Designing an antibody Fv against a bacterial glycosyltransferase family 2 protein

Target, a bacterial glycosyltransferase family 2 protein or possibly one domain of it: MPKISVLVAVYNTAEYLPQCLDSLLNQTLKDVEVVCVDDASTDDSLDILHQYAARDTRLKVIALDENRGQAHARNIGLSCATGDYIGFVDSDDWLGP

Starting antibody Fv: VH: QVQLQQSGADLVRPGASVKLSCTASGFTFRLQSIHWVKQRPEQGLEWIGRIFPIDREAKYAPKFQDKATLTADTSSNTAYLQLSSLTSEDTAVYYCGRLTSEISWGQGTTLTVSS VL: DIVMTQSQKLMSTSVGDRVSITCKASQIVDNRLAWYQQKPGQSPKPLIYLANKRATGVPDRFTGSGSGTDFTLTINNVQSDDLADYFCLQAYNFPFTFGAGTKLELK

Folding the sequences together gives this model.
Amino acid sequence: MPKISVLVAVYNTAEYLPQCLDSLLNQTLKDVEVVCVDDASTDDSLDILHQYAARDTRLKVIALDENRGQAHARNIGLSCATGDYIGFVDSDDWLGP
Amino acid sequence: QVQLQQSGADLVRPGASVKLSCTASGFTFRLQSIHWVKQRPEQGLEWIGRIFPIDREAKYAPKFQDKATLTADTSSNTAYLQLSSLTSEDTAVYYCGRLTSEISWGQGTTLTVSS
Amino acid sequence: DIVMTQSQKLMSTSVGDRVSITCKASQIVDNRLAWYQQKPGQSPKPLIYLANKRATGVPDRFTGSGSGTDFTLTINNVQSDDLADYFCLQAYNFPFTFGAGTKLELK
Repeated sequence: MPKISVLVAVYNTAEYLPQCLDSLLNQTLKDVEVVCVDDASTDDSLDILHQYAARDTRLKVIALDENRGQAHARNIGLSCATGDYIGFVDSDDWLGP
Repeated sequence: QVQLQQSGADLVRPGASVKLSCTASGFTFRLQSIHWVKQRPEQGLEWIGRIFPIDREAKYAPKFQDKATLTADTSSNTAYLQLSSLTSEDTAVYYCGRLTSEISWGQGTTLTVSS
Repeated sequence: DIVMTQSQKLMSTSVGDRVSITCKASQIVDNRLAWYQQKPGQSPKPLIYLANKRATGVPDRFTGSGSGTDFTLTINNVQSDDLADYFCLQAYNFPFTFGAGTKLELK
């Protein structure tokens, strides 16, 4: 069971997504689950998410069939979260060391 | 290895109902939408709808709204397509699949509605 | 519903040729367009998603192009194994809709 689940709603943020994911996955706290919900992106966002998930099993990817907005994507992520604590991060943001 | 294993061919009478199954392996079932598609030789491919196992939300094409019911059982990793009030127009091959990302299709189920 | 039109129902070709199969949407579908290959008695096989991205295991002689409403599947250096039906799918709005297909056959 991860200590924290970080929920990331993703929509057409391919430019910023690597920096966001690197910051989440390279934290000193290793007991983290990152749940990314792709809100039917049309750029490279989903491909990037899949590349990261192939290299790190802490990343879970959910791809939606239609864009329904950030609130909906976050609710889907919440339904998948297994951590003791829940955090939210914007897909165009990042966390420091 | 990803698989979508569909139930075997079925022969049914007009007016009956049938429930077709699609059992998933090799991916996390509850995180993936399962779509259903009807194929007839002269009418091509028609999207029936999709079920999202996480919230059990189903969406339907308008022409199938009163014909099809989509369900999912996360304990058995199985999606179901129920077809009601069968007629000869329901004779077709039915596919389940993931259609938007990480695309995969089942092998298809042939349904024959015969008087 | 968004109508997907493949105006060419049948195309005759030779091994080694380049062929282009077209698909036109009745409304803008951005890049949410896929191409599938189907042989008799088989499930559809994915070729292209998001208009121009090749599915896993698809040879690079298959390329997708276009956006908005006008889309093209190009097969370079056609092989005998490429003889099949080809159809497009828009995954932009429900209901998802398919083109009627283009059959590729040898001359």

All structures and binding effects here are computed estimates, and it would take experiments to confirm them.

For round 1, consider H:L31F+H:T100I, which is predicted to improve binding. (H: and L: mark the binder's heavy and light chains, each numbered sequentially; unprefixed residues are the target's.) In CDR-H1, leucine rests on I62 and C80, and the larger phenylalanine also reaches K60. In CDR-H3, threonine only grazes D65, whereas isoleucine packs against it. Both plausibly fill space, though the pair does not reveal which matters more. The variant becomes the current lead.

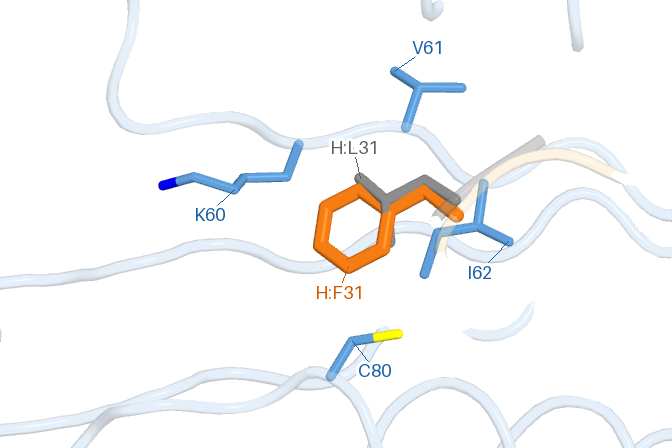
H:L31F beside K60, I62 and C80, with the old side chain gray, the new one orange and the target's residues blue. The close-ups each come from a single predicted structure, whose polar contacts are dashed; the description keeps to bonds found in a majority of the models.

In round 2, the interface after H:Q32E is modelled as about as stable as before. This CDR-H1 glutamine has no consistent target contact, and glutamate merely brushes H50 and A63. H:F31 gains a main-chain hydrogen bond with A63, while some packing disappears elsewhere. The new charge finds no salt bridge, and the change is set aside.

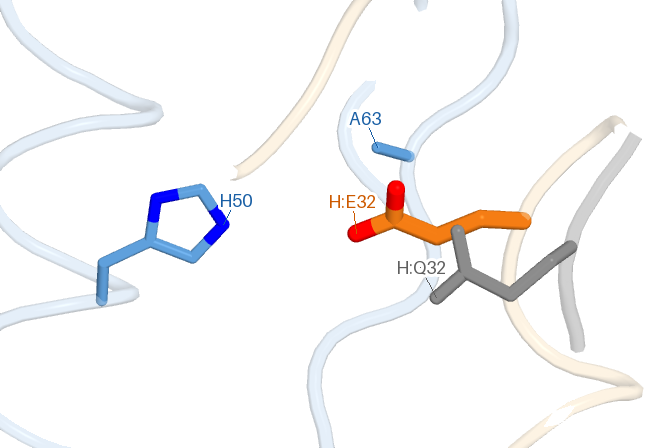
H:Q32E near the target's H50 and A63.

Round 3 gives the L:N31L variant, a predicted better binder and the new lead. Both side chains lie against T42 from CDR-L1, but leucine may be the better partner for the threonine's methyl group. Nearby, L:L50 now packs on T42 and L:Y49 hydrogen-bonds to D47. The main-chain bond between H:F31 and A63 also appears, though H:K59 loses a salt bridge to E66.

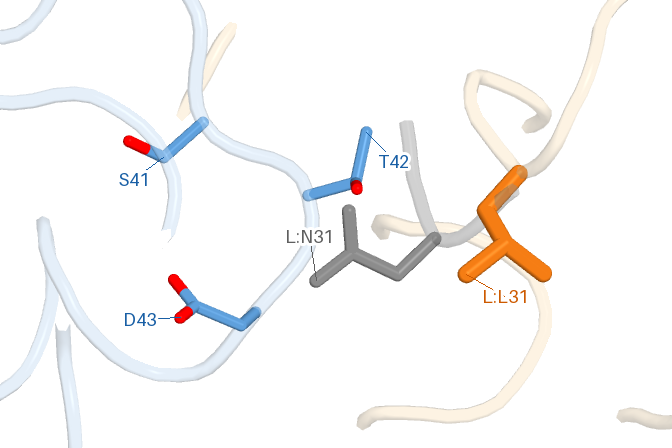
L:N31L beside S41, T42 and D43.

In round 4, H:F52Y+L:R32G makes the binder far worse by prediction, and no reliable bound arrangement emerges. In the current lead, H:F52 of CDR-H2 covers the hydrophobic I62 and L64, while L:R32 of CDR-L1 hydrogen-bonds to the A40 backbone and leans on T42. Tyrosine adds a hydroxyl to the first contact and glycine removes the side chain from the second. Either could be responsible, and neither is kept.

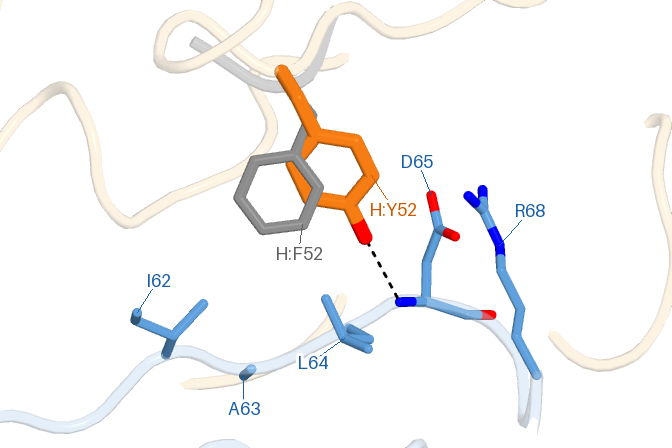
H:F52Y with the target's I62, L64, D65 and R68.

Should the binder carry H:D55V, as in round 5, its affinity is expected to fall. The CDR-H2 aspartate hardly reaches I76, and valine packs against it, which looks like a sensible hydrophobic match. But neighbouring H:I54 loses its own contact with I76, so the two branched side chains may be getting in each other's way. The current lead stands.

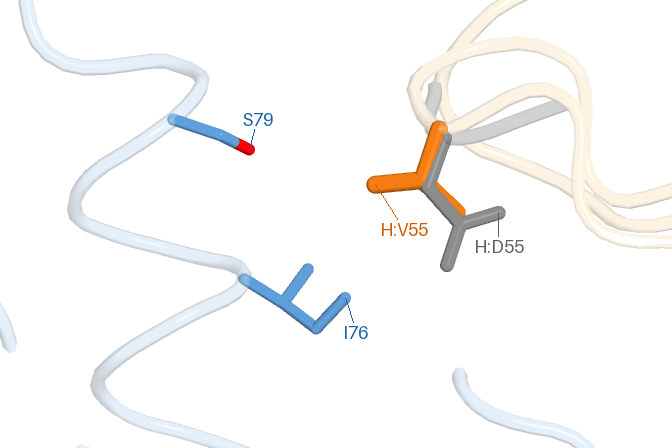
H:D55V beside I76 and S79.

For round 6, consider H:F31Y+H:S33T+H:F52Y+L:Y49F, which worsens predicted binding sharply and shifts the binder on the target. H:Y31 leaves the I62 patch and the A63 backbone for I76 and S79, hydrogen-bonding to the serine. H:Y52 abandons I62 and L64 for R68 and H72, bonding to the histidine. H:T33 keeps the hydrogen bond to D65, but H:R50 loses its salt bridge there, and framework L:F49 lacks the hydroxyl that held D47. The new tyrosines may be seeking polar partners at the expense of hydrophobic packing, though no single change is isolated. All are dropped.

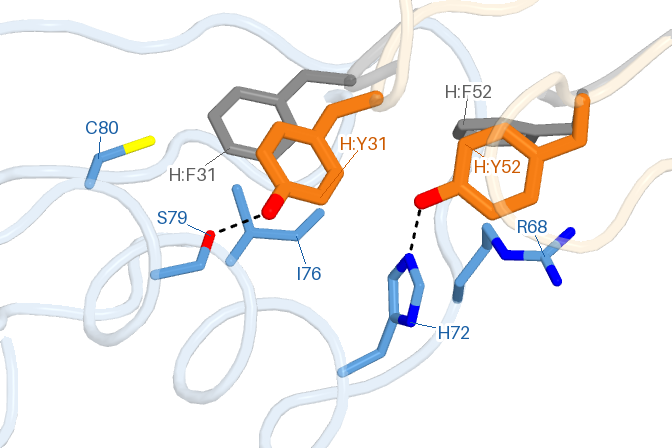
H:F31Y and H:F52Y near R68, H72, I76 and S79, with the old binder laid onto the new pose.

In round 7, the interface after H:Q32E+H:I54L+H:D55V+L:F96W is predicted to be far more stable. H:E32 now packs on A63. H:L54 sits more lightly on I62, I76 and C80 than isoleucine did, while H:V55 and H:F52 both engage I76. In CDR-L3, tryptophan packs against D65, which phenylalanine only skimmed, and H:H35 gains a hydrogen bond to that aspartate.

H:Q32E alone was neutral and H:D55V alone was harmful, so the gain must come from the other changes or from the combination. Perhaps leucine makes room for valine, or the larger ring seats D65 better. All four go forward in the new lead.

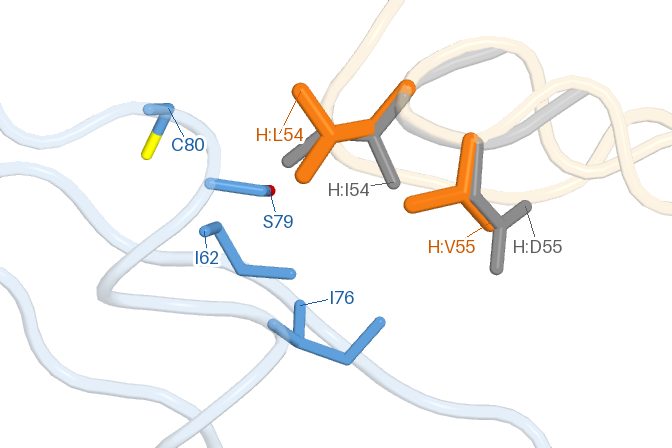
H:I54L and H:D55V beside I62, I76, S79 and C80.

Round 8 gives the H:E32W+H:S33L+H:F52I+L:A91R variant, with no real gain or loss predicted. H:W32 packs on H50 instead of A63. H:L33 trades the serine's hydrogen bond to D65 for packing on L64 and D65, while H:I52 gives up most of the phenylalanine's contacts. L:R91 in CDR-L3 finds no lasting partner. New packing may offset the losses, and the current lead is retained.

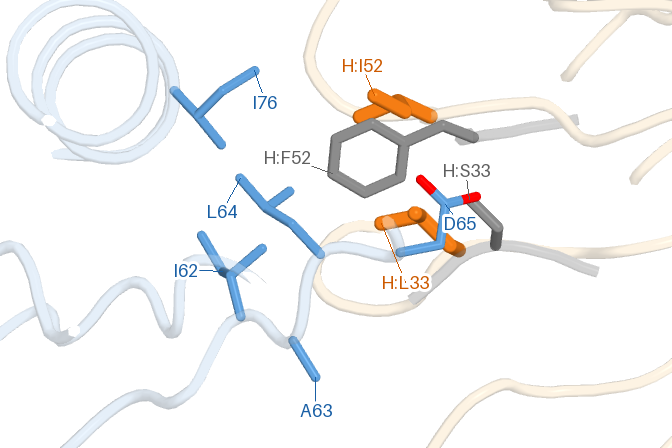
H:S33L and H:F52I with I62, L64, D65 and I76.

In round 9, H:F31Y+H:S33R+H:L54F+L:L50I makes the binder much weaker in the prediction. H:Y31 keeps the ring's packing but loses the main-chain bond to A63. H:R33 bonds to the A63 backbone instead of D65, and H:H35 also loses hold of D65. H:F54 settles on S79 and C80, and L:I50 stays on T42. A long arginine disturbing the D65 site is one plausible reading among these four changes, none of which is kept.

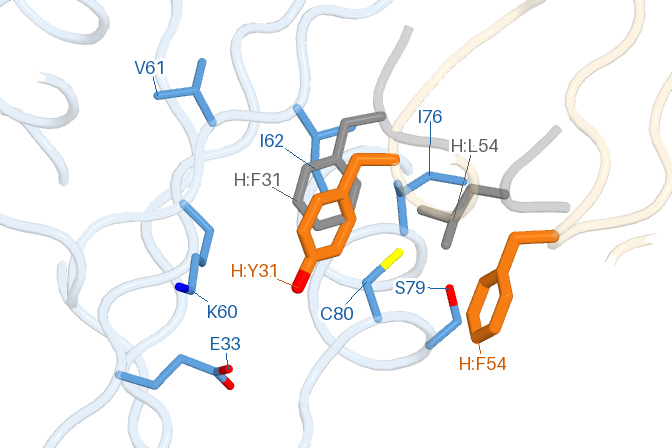
H:F31Y and H:L54F near K60, I62, S79 and C80.

Should the binder revert with H:F31L, as in round 10, its computed affinity falls. Leucine preserves the main-chain bond to A63 and the contact with I62, but lets go of K60 and C80. This single change suggests that the broad ring covers the patch better and contributed to the gain in round 1. Phenylalanine stays.

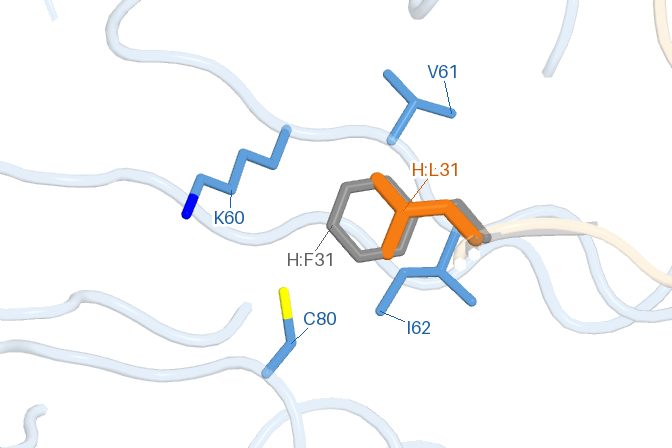
H:F31L beside K60, I62 and C80.

For round 11, consider H:T28I+H:F31L+H:I100R+L:A91S, which is expected to worsen binding. H:L31 reaches K60, I62 and C80 this time, but loses the A63 bond. H:R100 leaves D65 to pack on and hydrogen-bond with H50, and the salt bridge from H:R50 to E66 goes. H:I28 stays clear of the target, and L:S91 is as marginal as alanine. H:F31L already carries a cost, the others fail to rescue it, and the variant is dropped.

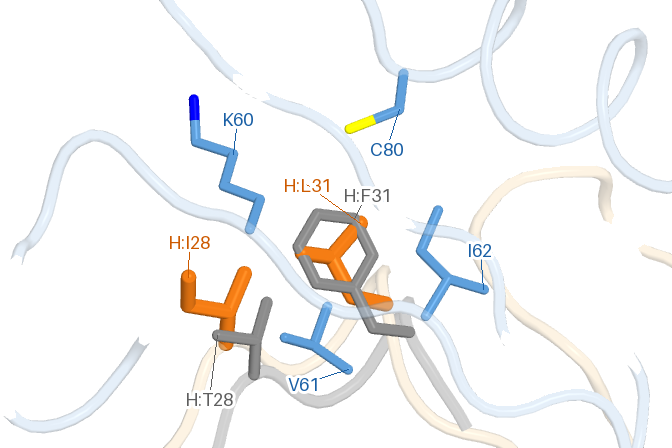
H:F31L and H:T28I, with the target's K60, I62 and C80.

In round 12, the interface after H:F31M+H:S101L is modelled as less stable. Methionine holds I62, C80 and the A63 backbone but misses K60. In CDR-H3, leucine packs on L46 and H50 while giving up the serine's hydrogen bond to H50, which H:E102 takes over. The result fits a preference for phenylalanine at H:31, although either change could be at fault. The current lead holds.

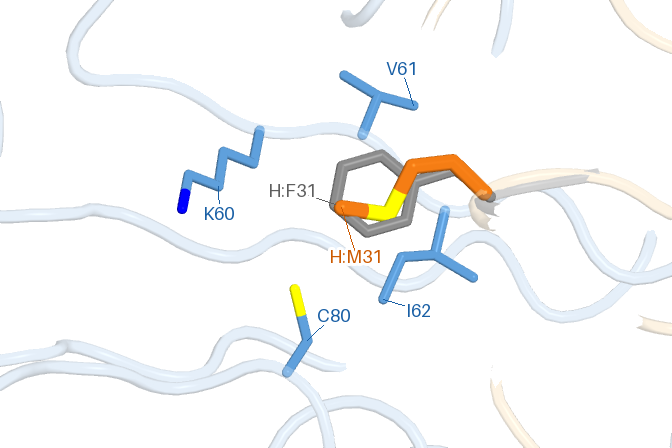
H:F31M beside K60, I62 and C80.

Round 13 gives the H:E32G+L:R32F variant, predicted to bind far worse and discarded. The model cannot place it with confidence, so only the old contacts can guide us. Glycine removes the side chain that lay on A63 and may loosen CDR-H1. Phenylalanine has bulk, but cannot donate the arginine's hydrogen bond to the A40 backbone.

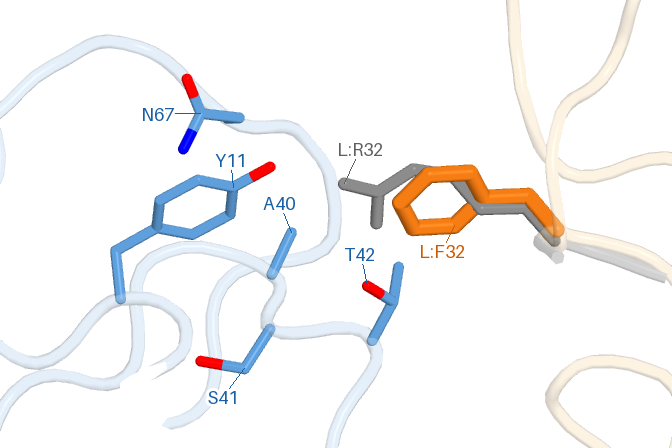
L:R32F near A40, S41 and T42, with the variant laid onto the earlier design's pose.

In round 14, H:R50H+H:L54F+L:R32L+L:L50R makes the binder far poorer by prediction, again without a dependable pose. Histidine at H:50 is shorter and mostly uncharged, an unlikely substitute for the arginine bridging D65 and E66. L:L32 cannot make the side-chain bond to A40, L:R50 puts a charge where leucine lay on T42, and H:F54 adds bulk near C80. The blame cannot be divided, and nothing is carried forward.

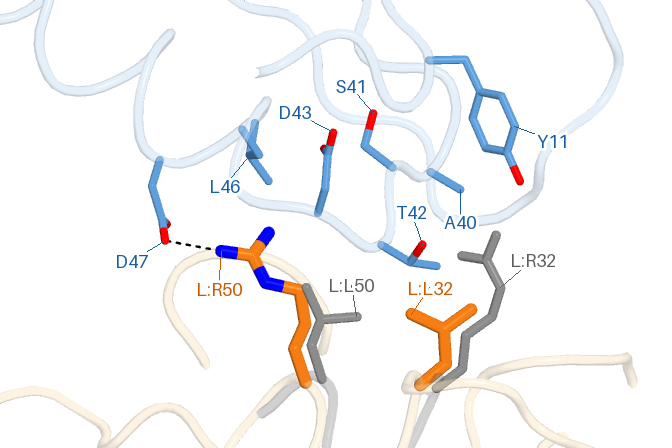
L:R32L and L:L50R near A40, T42, D43 and D47.

Should the binder carry L:R32G alone, as in round 15, its predicted affinity falls steeply, and no convincing complex forms. Glycine removes both the hydrogen bond to the A40 backbone and the packing on A40 and T42. The arginine thus appears to anchor the light chain, and its loss could be enough to explain rounds 4, 13 and 14. It stays in the current lead.

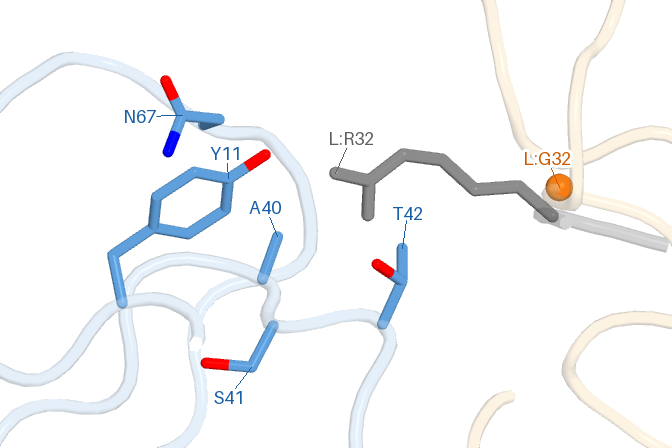
L:R32G near Y11, A40, T42 and N67, with the variant laid onto the earlier design's pose.

For round 16, consider H:F52Q+H:K59A+L:R32I+L:A91L, which is predicted to weaken binding greatly and leaves the pose uncertain. Glutamine replaces the ring covering I62, L64 and I76, while H:K59 and L:A91 had only faint contacts to lose. Isoleucine at L:32 offers no side-chain hydrogen bond to A40, so this failure resembles the others lacking that arginine. The variant is dropped.

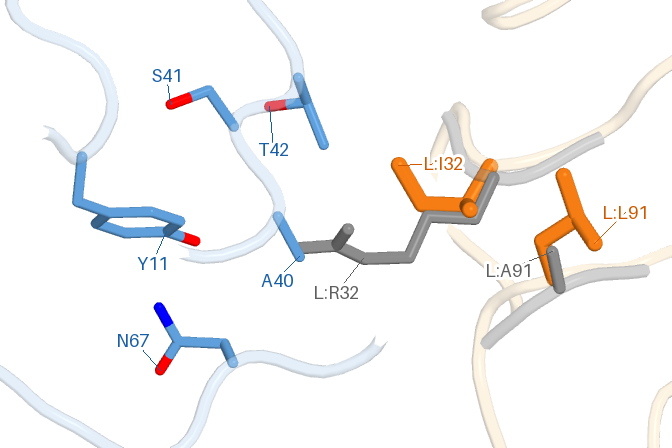
L:R32I and L:A91L near A40, T42 and N67, with the variant laid onto the earlier design's pose.

In round 17, the interface after L:A91Y is computed to be about as stable as before. Tyrosine, like alanine, only skims D65, and the one addition is L:Y49 packing on D47. The position seems to tolerate bulk without using it, so the current lead remains.

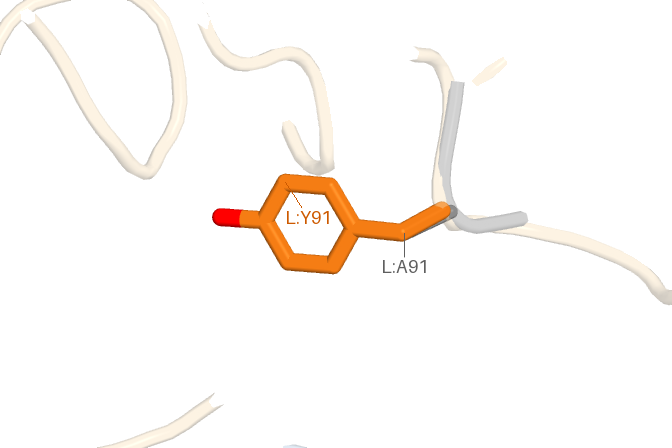
L:A91Y, with no target residue close enough to be drawn.

The best design is the one from round 7, carrying H:L31F+H:Q32E+H:I54L+H:D55V+H:T100I+L:N31L+L:F96W. It is predicted to bind far better than the starting antibody, with a confidently modelled interface.

Its sequence: VH: QVQLQQSGADLVRPGASVKLSCTASGFTFRFESIHWVKQRPEQGLEWIGRIFPLVREAKYAPKFQDKATLTADTSSNTAYLQLSSLTSEDTAVYYCGRLISEISWGQGTTLTVSS VL: DIVMTQSQKLMSTSVGDRVSITCKASQIVDLRLAWYQQKPGQSPKPLIYLANKRATGVPDRFTGSGSGTDFTLTINNVQSDDLADYFCLQAYNFPWTFGAGTKLELK

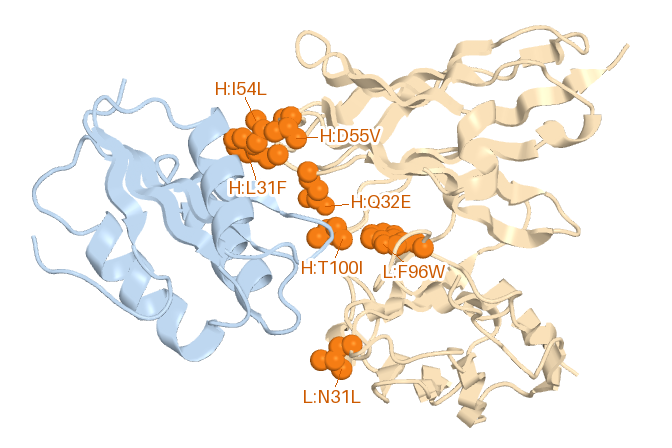
The whole final complex, with the target pale blue, the binder pale orange and the side chains that differ from the start as orange spheres.

The predictions favor a binder that holds this target at several neighbouring sites. On the A40 to T42 loop, they favor arginine at L:32, bonded to the backbone, with leucine at L:31 against T42. Across K60, I62 and C80, they favor phenylalanine at H:31 over leucine, and its main chain pairs with A63. H:F52 and H:V55 extend the hydrophobic cover to L64 and I76, although the valine appears in an improved design only alongside other changes, including H:I54L.

Around D65, the favored arrangement combines hydrogen bonds from H:S33 and H:H35, packing from H:I100 and L:W96, and the positive charge of H:R50, which also reaches E66. H:E57 pairs with R68, L:K53 with D44 and D47, and L:Y49 and H:S101 hydrogen-bond to D47 and H50, though none of these is tested alone.

Above all, the predictions argue against replacing L:R32, since every variant without it loses a credible pose. They also counsel caution with tyrosine at H:31 or H:52, seen only in combinations that fare badly, and they offer no reward for extra bulk at L:91.